A minibinder for an HTH cro/C1-type domain-containing protein

The target was an HTH cro/C1-type domain-containing protein from Pseudomonadota.

Target sequence: MNTRYPLKTLSQLRPLLVGFRKKQGLTQKEVSARLGVTQQTYARLEANPETASIERLFRVFNVLGIEMTLCETQAAESDAPARDDSPARREAW

Starting binder: SPEDEERFLIVLLIVADWVDDFEGGLVDREKAIANLREVLEEQRGRAFYRILRRIIQQTIRYIRSQ

Structure prediction before any mutation:
């Protein structure tokens, strides 16, 4: 079952990263090894993920089994209980 | 220095995470202690080394008491 976590502020990222890492049974040392960085480098990212590059965050997401989904805000019109399916960005010209 | 202060805080978070992983059963006592000793050794020569050593020694005593 895929749980979706709406991100309203970037400060929500830290508890999510910690929670997903522990759910995967991974120590910070193990995550850092998979990323090819030191434990201190990973711990710095985990403590303040709002300061990390998007590239670094995506690599962490891969290791932790996190998928980032971007949703259009207009999906609220349906107001249906299932809100798992707004993949599209409209193409801009 | 501000860089040493930030580094010290990150290292303290690493120590806390090893304790949390031990208490949650992710790592056993001996693995937690070995990694805490490694964390301390990696900071040899830093201005905060002596206070970190005291913190880690107390942390190891706690882990052994569990």
């Amino acid at each position: 079952m895929n749980t979706r976590y709406p991100l309203k502020t970037l400060s929500q990222l830290r508890p999510l990263l910690v929670g997903f890492r522990k759910k995967q049974g991974l120590t910070q040392k193990e995550v850092s090894a998979r990323l090819g960085v030191t434990q201190q480098t990973y711990a710095r990212l985990e403590a303040n993920p709002e300061t990390a590059s998007i590239e670094r965050l995506f690599r962490v997401f891969n290791v932790l089994g996190i998928e980032m989904t971007l949703c259009e805000t207009q999906a609220a019109e349906s107001d249906a209980p299932a809100r798992d399916d707004s993949p599209a960005r409209r193409e801009a010209w | 220095s501000p860089e040493d202060e930030e580094r010290f805080l990150i290292v303290l978070l690493i120590v806390a995470d090893w304790v949390d992983d031990f208490e949650g059963g992710l790592v056993d006592r001996e693995k937690a202690i070995a990694n805490l000793r490694e964390v301390l050794e990696e900071q040899r020569g830093r201005a905060f080394y002596r206070i970190l050593r005291r913190i880690i020694q107390q942390t190891i005593r706690y882990i052994r008491s569990q």

All structures and outcomes here were computed, and none was confirmed by experiment.

Variant 1. E6M, in the binder's first helix, was predicted to be very harmful. In the starting design, which served as the first template, E6 formed a salt bridge with target R44. Methionine offered similar length without the charge, and the binder could no longer be placed with confidence, suggesting that it needed an acid near this arginine.

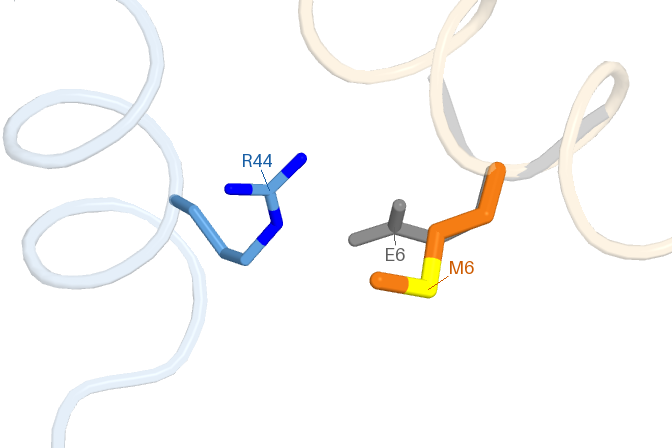
E6M overlaid on the template's pose near target R44, with the old side chain in gray, the new one in orange and target residues in blue. In every panel, a dashed line is a polar contact in that particular model; a bond that most other predictions lack is treated as absent in the text.

Variant 2. With E6D and D20S together, the modelled interface deteriorated sharply. These first-helix acids had formed salt bridges with target R44 and K22, respectively. Aspartate shortened the reach of one, serine removed the charge of the other, and no reliable binding arrangement emerged. Either substitution could have been responsible.

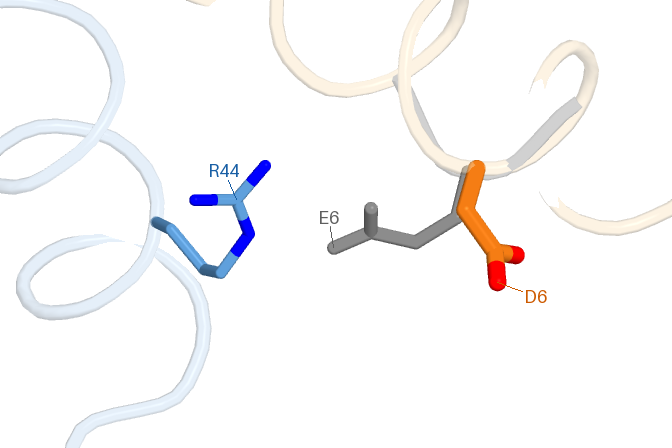
E6D superimposed on the template's pose, beside target R44.

Variant 3. R37E, in the second helix, was predicted to be harmless but brought no gain. Neither the arginine nor the glutamate kept a steady contact with the target, which probably explained why a full charge reversal mattered so little. The template was retained.

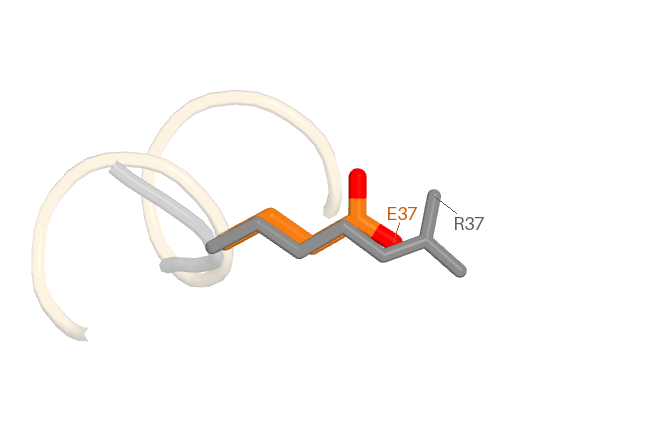
R37E, with no target residue near enough to be drawn.

Variant 4. The first-helix pair W18F and D20E made the modelled interface much worse. W18 had rested against target T27 and K29, while D20 paired with target K22. Both substitutions preserved chemical class, yet the binder's placement became uncertain. The smaller ring may have covered too little surface, or the longer acid may have fitted poorly, but the two effects were not separated.

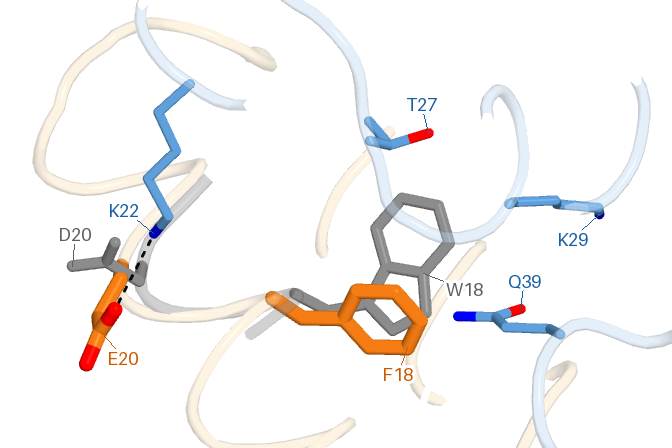
W18F and D20E among target K22, T27, K29 and Q39.

Variant 5. L13D left the modelled interface about as good as before. In the first helix, L13 had only grazed target R14 and A47, whereas the aspartate formed a salt bridge with R14. The cost of stripping water from the charged groups may have cancelled their attraction. The substitution was not carried forward.

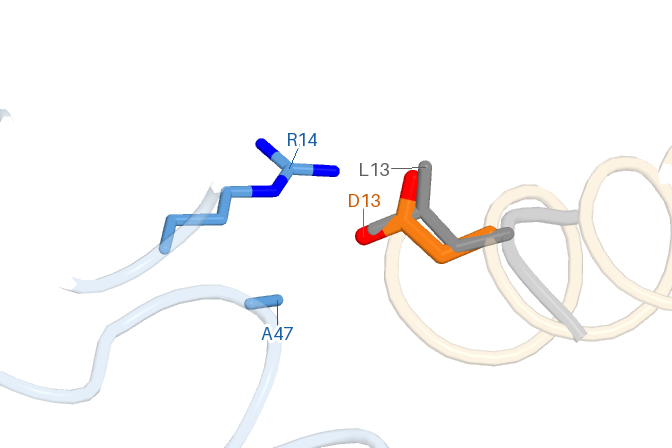
L13D beside target R14 and A47.

Variant 6. E38L was predicted to do severe harm. From the second helix, E38 had made a salt bridge with target K29, the lysine that binder W18 and N35 also touched. Leucine could not complement that positive charge, and the loss of a dependable pose suggested that this pairing helped anchor the helix.

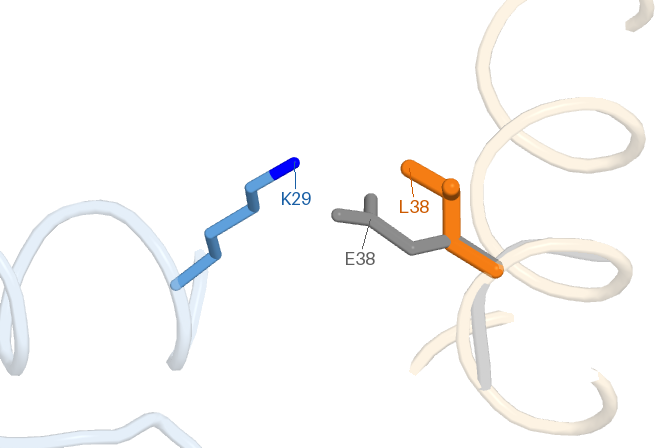
E38L laid onto the template's pose next to target K29.

Variant 7. The modelled interface deteriorated greatly with E6Y. Like methionine, tyrosine lacked the charge behind the salt bridge to target R44, and the binder again had no well-defined position. Two quite different neutral replacements thus pointed to a need for the acid in this template.

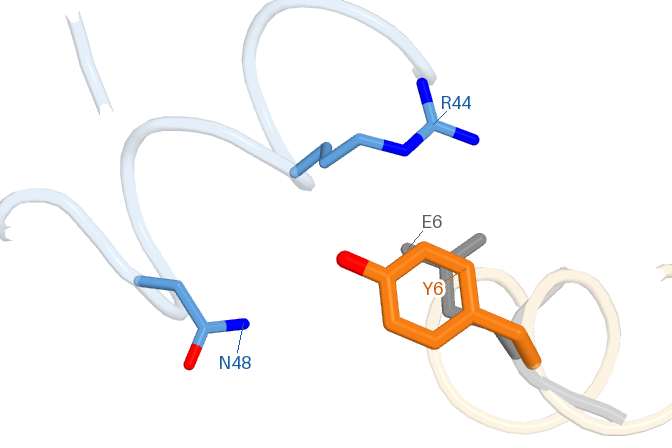
E6Y overlaid on the template's pose, with target R44 and N48.

Variant 8. N35G and Q43N, both in the second helix, were together predicted to be neutral. Glycine gave up the hydrogen bond from N35 to target K29, while asparagine at 43 turned a glancing contact with target Q40 into a hydrogen bond. The loss and gain may have balanced, or both may have been minor. Neither substitution was kept.

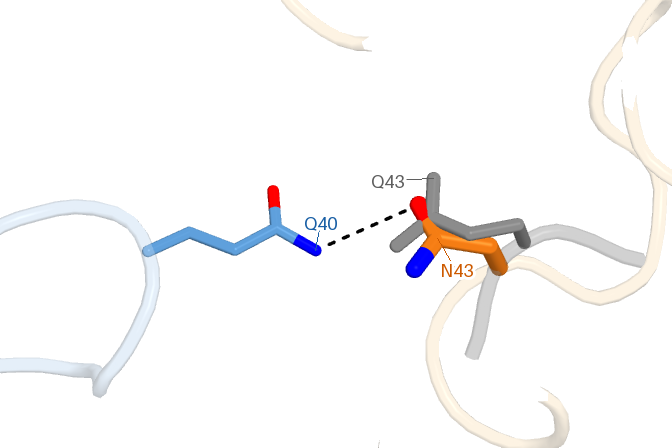
Q43N beside target Q40.

Variant 9. With R7E, the modelled interface improved. In the first helix, R7 had hydrogen-bonded to target Q40; the glutamate instead formed a salt bridge with target R44. Replacing a positive charge with a negative one near that arginine apparently outweighed the loss of both the hydrogen bond and the packing between binder I10 and target A43. This variant became the template.

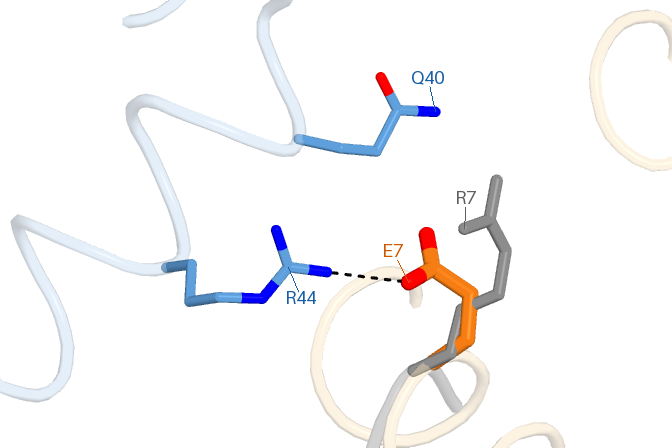
R7E with target Q40 and R44.

Variant 10. D21N was predicted to be highly harmful. From the first helix, D21 had made salt bridges with both target R21 and K22. Asparagine had nearly the same size and could still hydrogen-bond, yet no convincing complex resulted. The negative charge was therefore the likely requirement at this position.

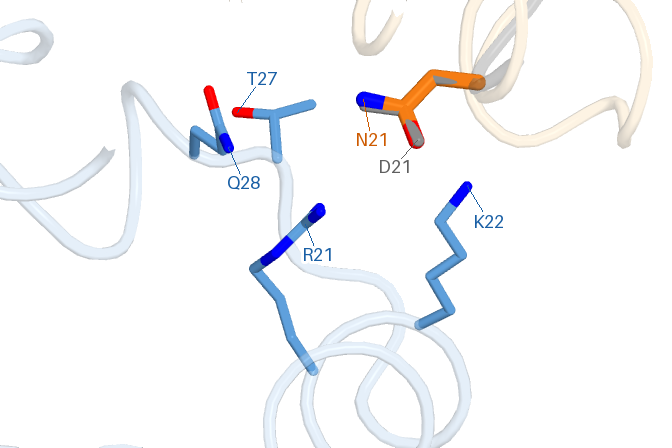
D21N superimposed on the template's pose, among target R21, K22, T27 and Q28.

Variant 11. I10F caused a large deterioration in the modelled interface. In the template, this first-helix isoleucine lay against target R44, and with phenylalanine the docking became unreliable. Both side chains were hydrophobic, so shape was the more plausible cause: a broad, rigid ring may not have fitted where the compact branched chain had.

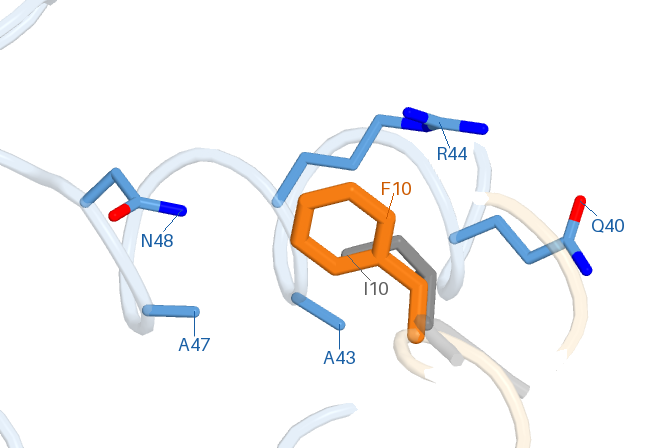
I10F surrounded by target Q40, A43, R44, A47 and N48.

Variant 12. Combining L13W with D21Q was predicted to be very harmful. Tryptophan added bulk where L13 had lightly brushed target R14 and A47, and glutamine removed the charge that paired with target R21 and K22. The binder could not be positioned reliably. The result with D21N made the lost acid a plausible explanation, though the tryptophan may have contributed.

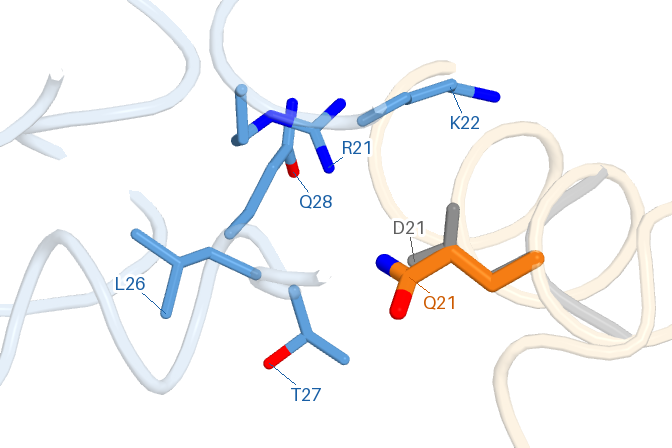
D21Q laid onto the template's pose, near target R21, K22, L26, T27 and Q28.

Variant 13. Under E6K and I14Y, the modelled interface deteriorated severely. E6 made only slight contact with target R44 in this template, but lysine would have brought a like charge near it. I14, in the middle of the first helix, had nestled against target Q39, Q40 and A43, where tyrosine may have been too large. The uncertain pose that followed could not be assigned to either substitution alone.

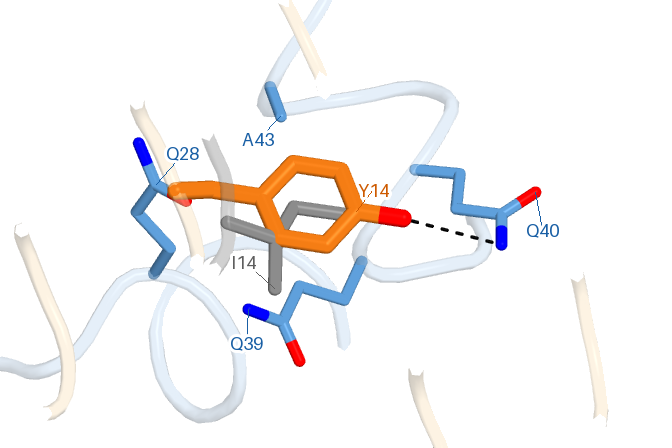
I14Y among target Q28, Q39, Q40 and A43.

Variant 14. The second-helix substitutions K31Y and E42W were predicted to be strongly harmful. K31 had formed a salt bridge with target E30, and E42 had just reached target Q40. With large aromatic rings replacing both charged side chains, no trustworthy pose was found. Crowding or altered charge could have been the cause, at either site.

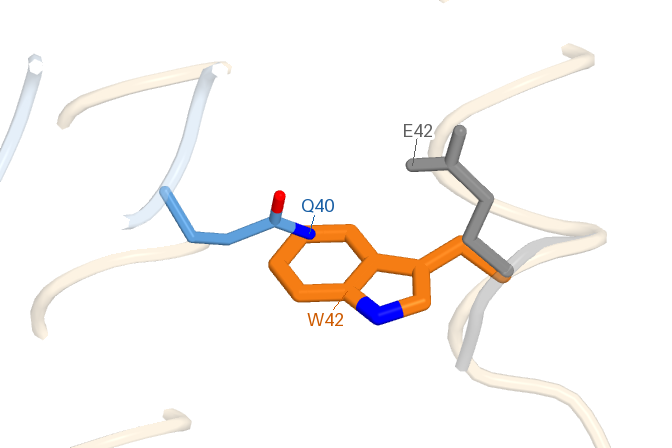
E42W overlaid on the template's pose, beside target Q40.

Variant 15. R37E, now made in the template carrying E7, was again predicted to be harmless and without benefit. As before, neither side chain engaged the target consistently, in keeping with a position outside the working interface. R37 stayed in the template.

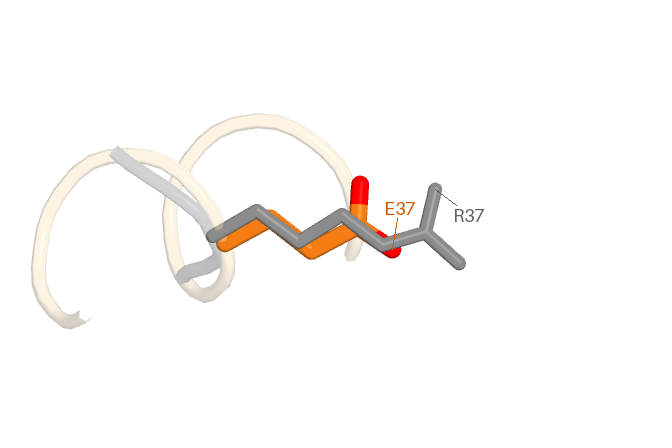
R37E, with no target residue within drawing range.

Variant 16. V27M led to a far poorer modelled interface. V27 sat in the loop between the first two helices and made only marginal contact with target T27, so its contacts did not explain why the binder's placement became doubtful. One possibility was that methionine disturbed the loop, where neighbouring binder L26 lay against target G25 and T27.

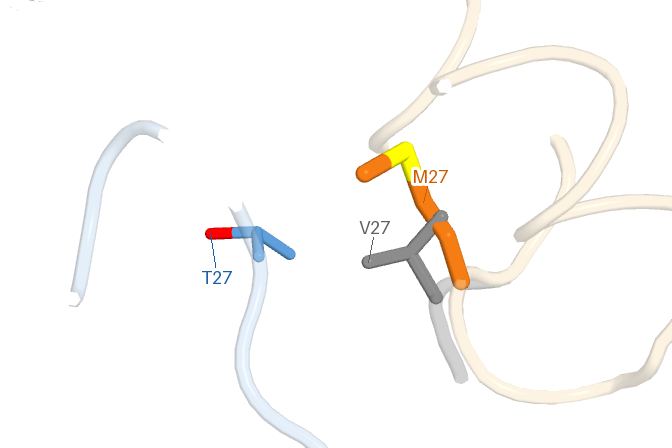
V27M next to target T27.

Variant 17. K31E was predicted to be helpful. It removed the salt bridge to target E30, and the new glutamate had no lasting target contact. Elsewhere, however, binder E7 and Q43 each gained a hydrogen bond to target Q40. The binder may have settled slightly differently, or its added negative charge may have suited a largely basic site. The old bridge thus appeared dispensable, and this variant became the template.

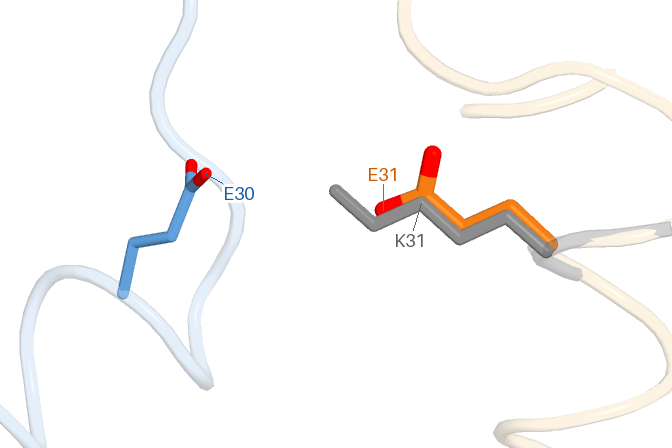
K31E with target E30.

Variant 18. The modelled interface improved when E6D and E7D were made together. Position 6 still only skimmed target R44, while D7 kept the salt bridge to that arginine and lost the hydrogen bond to target Q40. These contacts did not explain the gain, although shorter acids might have sacrificed less flexibility on binding. Neither substitution could be credited alone, and both were kept.

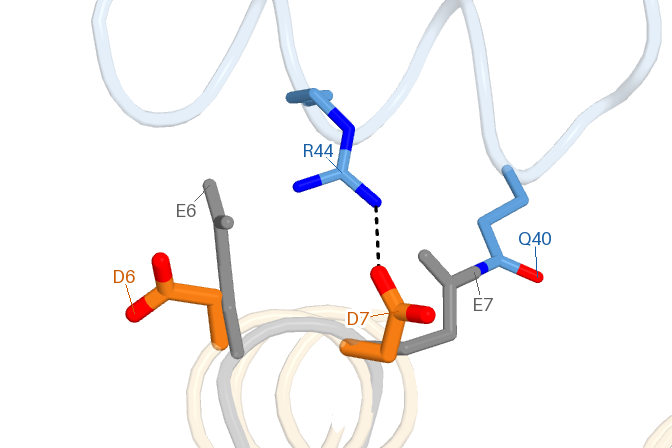
E6D and E7D near target Q40 and R44.

The best design overall was variant 18, which differed from the start by E6D, R7D and K31E. Its interface was modelled with confidence and was predicted to be far better than that of the starting design.

Final binder: SPEDEDDFLIVLLIVADWVDDFEGGLVDREEAIANLREVLEEQRGRAFYRILRRIIQQTIRYIRSQ

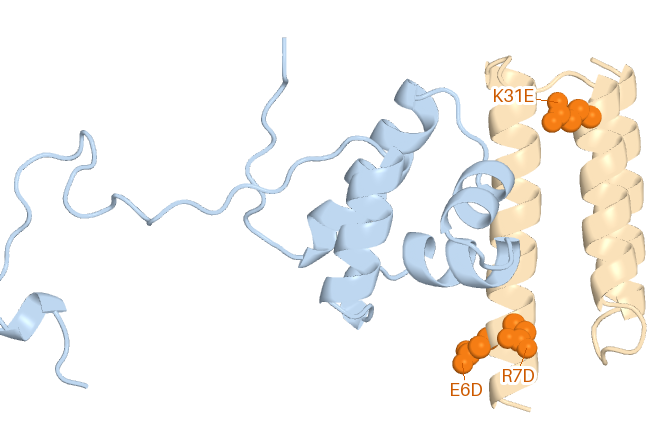
The whole final complex, with the target in pale blue, the binder in pale orange and the side chains changed by E6D, R7D and K31E as orange spheres.

The predictions favored a binder that met the target's basic side chains with well-placed acids. Single substitutions supported this most clearly for binder D21, facing target R21 and K22, and binder E38, facing target K29. Binder D17 also bridged to target R21 and K22 but was never varied. Binder D20 paired with target K22, and both variants that altered it fared much worse, though each carried a second substitution. Target R44 appeared to need an acidic partner too, supplied first by binder position 6 and later by position 7, with aspartates at both giving the best predicted result.

Between these charges, the favored design packed binder I10 against target A43 and R44, binder I14 against target Q39, Q40 and A43, and binder W18 against target T27, K29 and Q39. The predictions supported keeping compact branched side chains at 10 and 14 and tryptophan at 18, although only position 10 was tested alone. They also supported leaving the binder's loop intact, with its L26 against the target's loop and valine at 27. Binder N35 and Q43 added hydrogen bonds to target K29 and Q40, respectively, but had tolerated joint replacement in the starting design.

The predictions argued against neutralizing the anchoring acids and against adding aromatic bulk at the interface, since every variant with a new aromatic side chain fared much worse. Binder position 37 accepted either charge, and position 31 did better as glutamate than as lysine. A salt bridge was not valuable in itself: gaining one to target R14 changed little, and losing one to target E30 accompanied an improvement. What the predictions favored was acid directed at target R21, K22, K29 and R44, around a closely fitted hydrophobic strip on the binder's first helix.